Nanobody substitutions against a bacterial acylphosphatase

The starting design is a 115-residue nanobody, modelled with its framework and CDR3 against the helices of a bacterial acylphosphatase, and CDR1 and CDR2 along an adjoining loop and strand.

Target: MADREAHVIVSGRVQGVWFRASTKEAADRVGARGWVRNLPDGRVEALIQGSEEQVRAVIDFMKVGPPGARVEDIQVVWKEPDQVYDSFSITYA

Starting nanobody: EVQLVESGGGLVQTGDSLRLSCAASGSLSSDYVAAWFRQAPGKQRELVARVDSEGTAYYADFAKVRFTISRDTAKQTVYLQMSSLRPEDTAVYYCAVAEGAFLYWGQGTQVTVSS

Backbone model:
Amino acid sequence: MADREAHVIVSGRVQGVWFRASTKEAADRVGARGWVRNLPDGRVEALIQGSEEQVRAVIDFMKVGPPGARVEDIQVVWKEPDQVYDSFSITYA
Amino acid sequence: EVQLVESGGGLVQTGDSLRLSCAASGSLSSDYVAAWFRQAPGKQRELVARVDSEGTAYYADFAKVRFTISRDTAKQTVYLQMSSLRPEDTAVYYCAVAEGAFLYWGQGTQVTVSS
């Protein structure tokens, strides 16, 4: 099964609303790997690895967002993995 | 366990309007986010609109003018009012609900817009 990787940035009311924690939980549930972090400018950034199905499942969650969030824009760039992650972690910029 | 059932799809002509409904069975907290996605033949599933628990809506660019998402929290029902339909709106429309980190999906309802 070939790994896929997506770099995702979401904008809107996405910090301080449990976005990172909810994204990690969604990723863990489907077995996706990578990381999610807050950016200093108020956006949330993620790198998601897994099968195409796993990666798309996490992206679909991020498009909707947890109840307290207001996602106003989402940017997705697919690319080739150059590093393999063993888990999905919340990181810091 | 929450189950989502879409209805209101069908075959319509260009320029017509359609209202999709999505009813949730089972107990949802009042603090959920509802959304509509669509998947056209040969394409990836894409977000159409979402609405949060406060009633604030977000729309994809193609939907901003022609579609309206709304919800009835008491009935646990989500709606998508579609107007000025075009052949490119032909797709299976899926209801989705996010409660916490879990995203529930409906089975989908077919919308077909003929020229």

Numbering runs sequentially along each chain, not by an antibody scheme. Nanobody F37, R45, L103 and W105 gather around target D60, while V33, A98 and R50 meet target V64. In CDR2, D52 and E54 form salt bridges with target R70.

Nothing here is measured in the lab: structures are computed, and each effect is judged by how a prediction model scores the interface. Each step alters the parent, the best design so far.

Step 1 changes E to Q at position 54, Y to H at 58 and A to Y at 101, and is predicted to impair binding. In the parent, E54 pairs with target R70, Y58 packs on and hydrogen-bonds to target E72, and A101 rests on target S22 and E25. The variant cannot be placed reliably, so the cause is unclear, though tyrosine may crowd the helix.

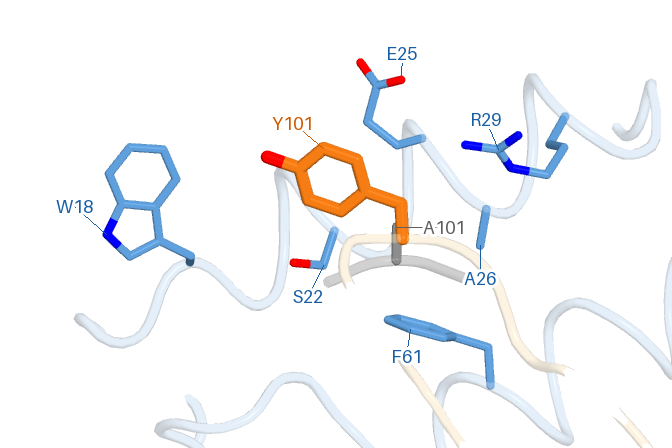
A to Y at 101 near target S22, E25 and R29, with the old side chain gray, the new one orange and target residues blue. Each close-up shows one of several predicted models, with close polar atoms joined by dashes; some don't hold up in repeat predictions, and the text doesn't count them.

Step 2 changes E to R at position 54 and is level with the parent by the score. The salt bridge to target R70 goes, and arginine finds no lasting partner. That bridge appears dispensable, perhaps because exposed charge pairs gain little in water. The parent stays.

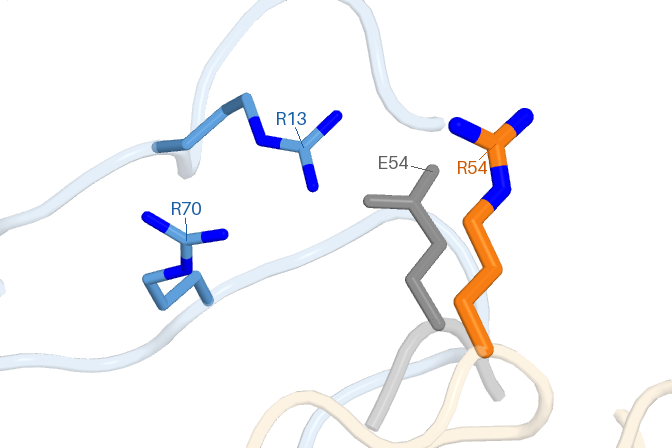
E to R at 54, with target R13 and R70.

Step 3, A to K at position 98 in CDR3, is far inferior by the score. Alanine lies against target V64, whereas the lysine variant has no dependable docking. A long, charged side chain probably cannot fit this close, nonpolar spot.

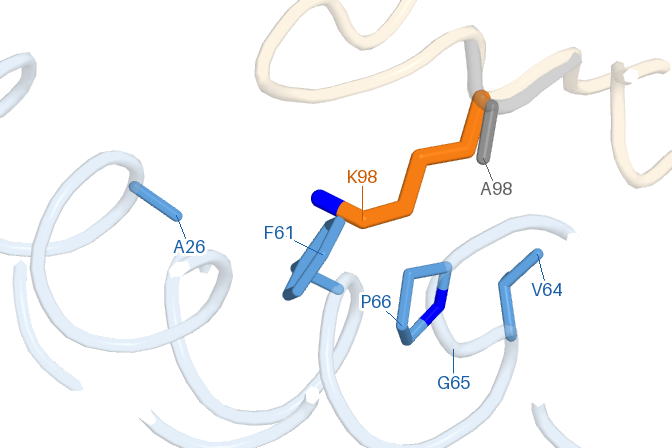
A to K at 98, overlaid on the parent's pose, with target F61, V64 and P66.

Step 4 changes D to Y at position 31 in CDR1 and Y to S at 58 in CDR2, and is predicted to improve binding. Y31 keeps the contact with target P67 and adds a hydrogen bond to the backbone of target G68; aromatic rings generally stack well on proline. S58 gives up target E72 and only grazes V71. Both substitutions are carried forward, their separate contributions unknown.

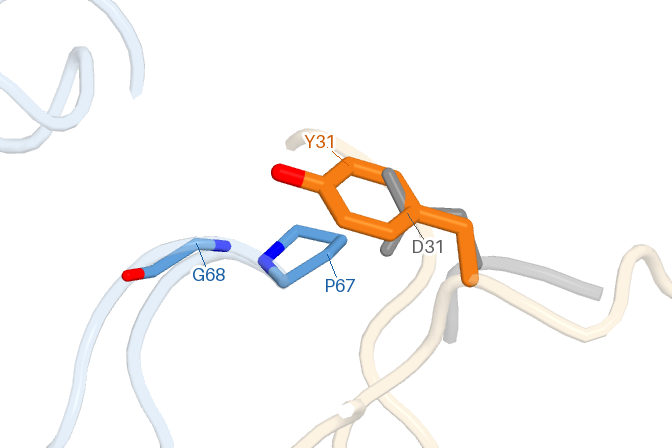
D to Y at 31, with target P67 and G68.

In step 5, D to L at position 52 and A to D at 101 sharply impair predicted binding. The model cannot settle on a complex. Leucine cannot make D52's salt bridges to target R13 and R70, and aspartate brings negative charge toward target E25, where alanine packed. Either could contribute.

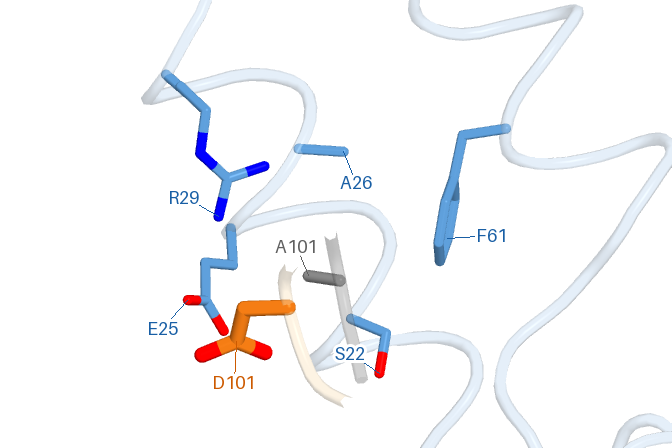
A to D at 101, overlaid on the parent's pose, with target S22, E25 and R29.

Step 6 combines V to R at position 33 with A to L at 98, and the score marks it as much inferior. V33 had packed on target V64 and P67, with A98 lightly touching the same stretch. No trustworthy arrangement emerges. As in step 3, larger side chains plausibly keep the nanobody from seating.

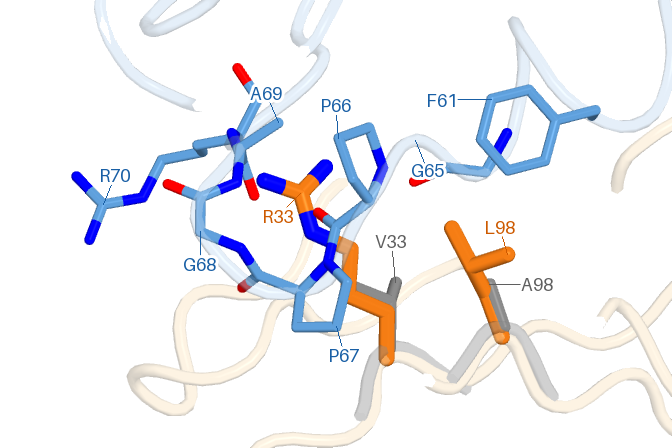
V to R at 33 and A to L at 98, overlaid on the parent's pose, with target V64 through P67.

Step 7 changes Y to D at position 32 and L to Y at 103, with a large predicted loss of binding. Y32 only brushed target P67, but L103 nestled against target D60, F61 and V64. The variant's placement is uncertain. A rigid ring may fit poorly at 103, or losing Y32 may unsettle CDR1.

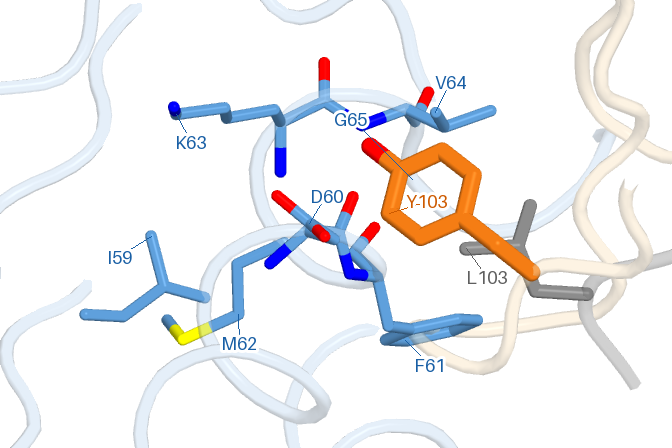
L to Y at 103, overlaid on the parent's pose, with target D60, F61 and V64.

Step 8, R to G at position 50 with T to I at 56, comes out far inferior by the score. R50 had rested on target V64, and T56 had hydrogen-bonded to target R70. No convincing complex forms. Glycine may leave a cavity, while isoleucine lacks threonine's hydroxyl.

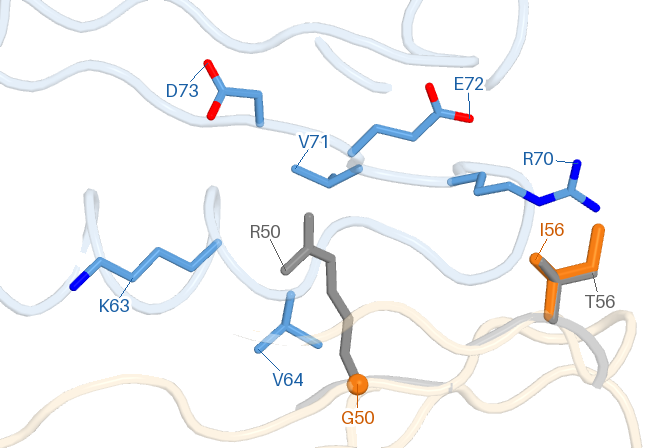
R to G at 50 and T to I at 56, overlaid on the parent's pose, with target V64 and R70.

Step 9 changes T to I at position 56 and G to K at 100, and is superior by the score. I56 loses the hydrogen bond but still packs on target R70, whose aliphatic stem can suit a hydrophobic neighbor. K100, like the glycine, only skims target F61, P66 and P67. Both enter the parent. Since I56 is tolerated here, losing R50 is the likelier cause of step 8's result.

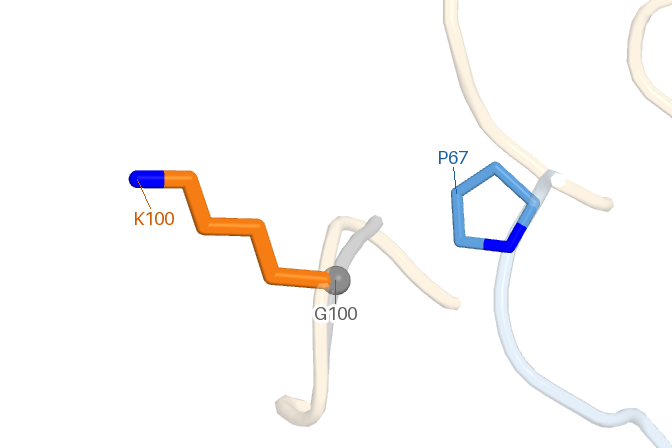
G to K at 100, with target P67.

Step 10, A to M at position 34 in CDR1, leaves predicted binding essentially unchanged. Neither residue holds a contact with the target. Nearby shifts may cancel: nanobody R50 trades packing on target V64 for hydrogen bonds to the G65 and P66 backbone, and nanobody D52 loses its bridge to target R70. A34 is retained.

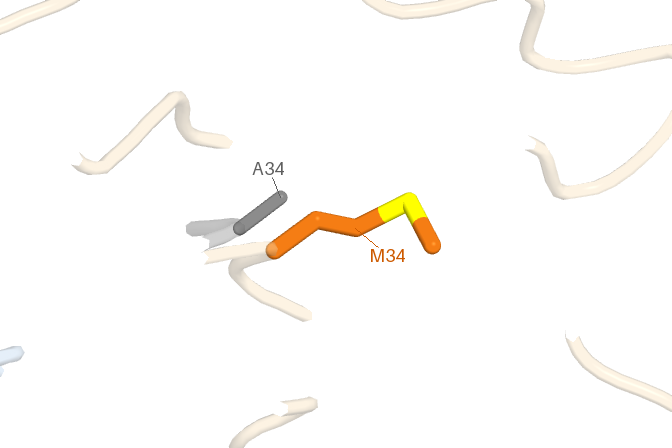
A to M at 34, with no target residue near enough to show.

Step 11 changes A to D at position 101 and F to Y at 102, and is predicted to impair binding severely. D101 gains a salt bridge to target R29 but sits close to the like charge of target E25. Y102 packs on R29 as phenylalanine did. Repulsion likely outweighs the new bridge, consistent with step 5, although neither step tests D101 alone.

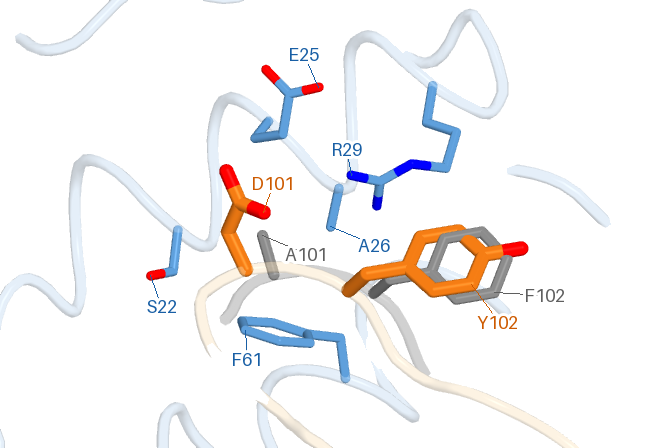
A to D at 101 and F to Y at 102, with target E25 and R29.

Step 12 changes Y to E at position 31, D to E at 52 and L to F at 103, and is markedly inferior by the score. E31 retains little contact with target P67. E52 bridges target R13 and R70, but nanobody E54 loses both those bridges. F103 meets the same residues as leucine. Weaker proline packing is one possible cause, and a ring at 103 is another, echoing step 7.

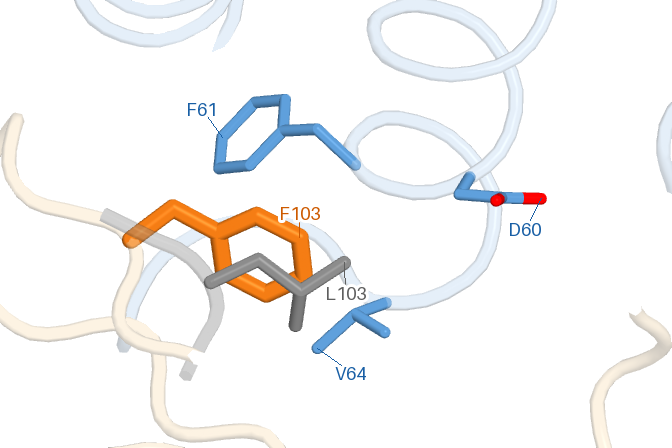
L to F at 103, with target D60, F61 and V64.

In step 13, I to R at position 56, S to Y at 58 and K to G at 100 greatly impair predicted binding. The nanobody's new arginine lies near target R13 and R70, which presumably repel it, and nanobody E54 loses its bridge to R70. Y58 packs on target E72 again, and G100 keeps only faint contacts. These two reversions may share responsibility.

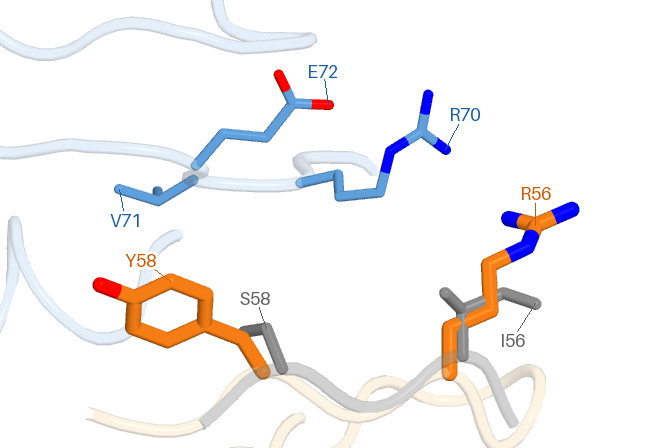
I to R at 56 and S to Y at 58, with target R70, V71 and E72.

Step 14 changes D to S at position 52, E to Q at 99 and F to V at 102, and improves predicted binding. S52 exchanges a salt bridge with target R70 for packing on target P67. V102 still rests on target R29, and position 99 remains without a steady partner. Nanobody R50 gains a hydrogen bond to the target P66 backbone, and A98 packs on target F61. Smaller side chains may allow closer seating. All three are kept, with none individually credited.

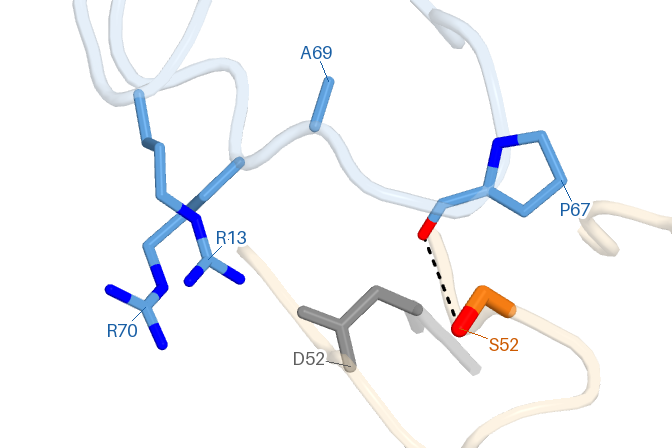
D to S at 52, with target R13, P67 and R70.

Step 15, G to D at position 55 in CDR2, yields a design superior by the score, which becomes the parent. Neither residue contacts the target consistently, so contacts do not explain the gain. Aspartate might steady the turn or complement the target's arginines at a distance.

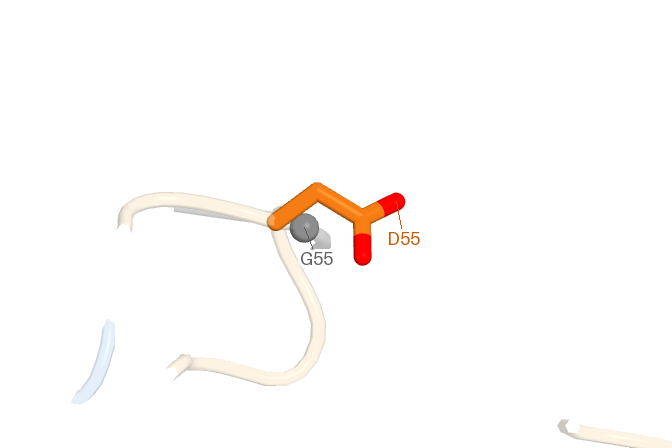
G to D at 55, with no target residue within drawing range.

Step 16 changes V to I at position 33, I to T at 56 and V to S at 102, and predicted binding is heavily impaired. I33 keeps valine's partners, but T56 no longer packs on target G68 and R70, and S102 replaces packing on target R29 with a hydrogen bond. Nanobody S52 and S58 also lose backbone hydrogen bonds to target P67 and V71. CDR2 seems to loosen, whether from lost hydrophobic contact or added bulk at 33.

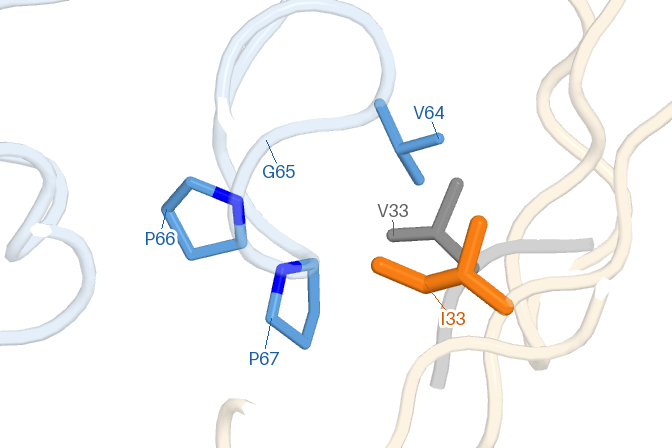
V to I at 33, with target V64, G65, P66 and P67.

The best design is the product of step 15, far superior to the start by the score and with a confidently predicted interface. It carries Y31, S52, D55, I56, S58, Q99, K100 and V102.

Final nanobody: EVQLVESGGGLVQTGDSLRLSCAASGSLSSYYVAAWFRQAPGKQRELVARVSSEDIASYADFAKVRFTISRDTAKQTVYLQMSSLRPEDTAVYYCAVAQKAVLYWGQGTQVTVSS

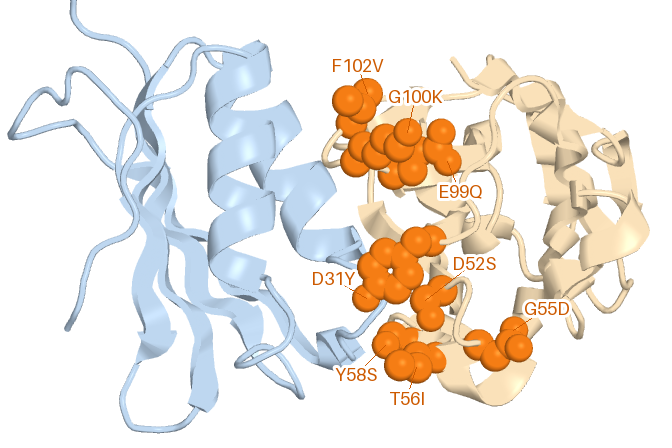
The final complex, with the target pale blue, the nanobody pale orange and side chains that differ from the start as orange spheres.

For this target, the predictions favor close packing and backbone hydrogen bonds over extra salt bridges. Nanobody F37, R45, L103 and W105 hold target D60, with Q44 and L47 on target R56 and K63, though the framework residues among these are never varied. The target stretch from V64 to A69 takes an aromatic at nanobody 31, compact valine at 33, and R50 and S52 as backbone hydrogen-bond partners. Hydrophobic I56 suits target R70, and small, polar S58 reaches the target V71 backbone. In CDR3, alanines at 98 and 101 fit against target F61, E25 and A26, and V102 against target R29. Aspartate is favored at nanobody 55 despite no steady contact.

The predictions discourage bulk at nanobody 33, 98 and 101, rings at 103, removal of R50, negative charge beside target E25 and positive charge at nanobody 56. Only lysine at 98 is shown to be unfavorable on its own; the other cautions are inferred from combined substitutions.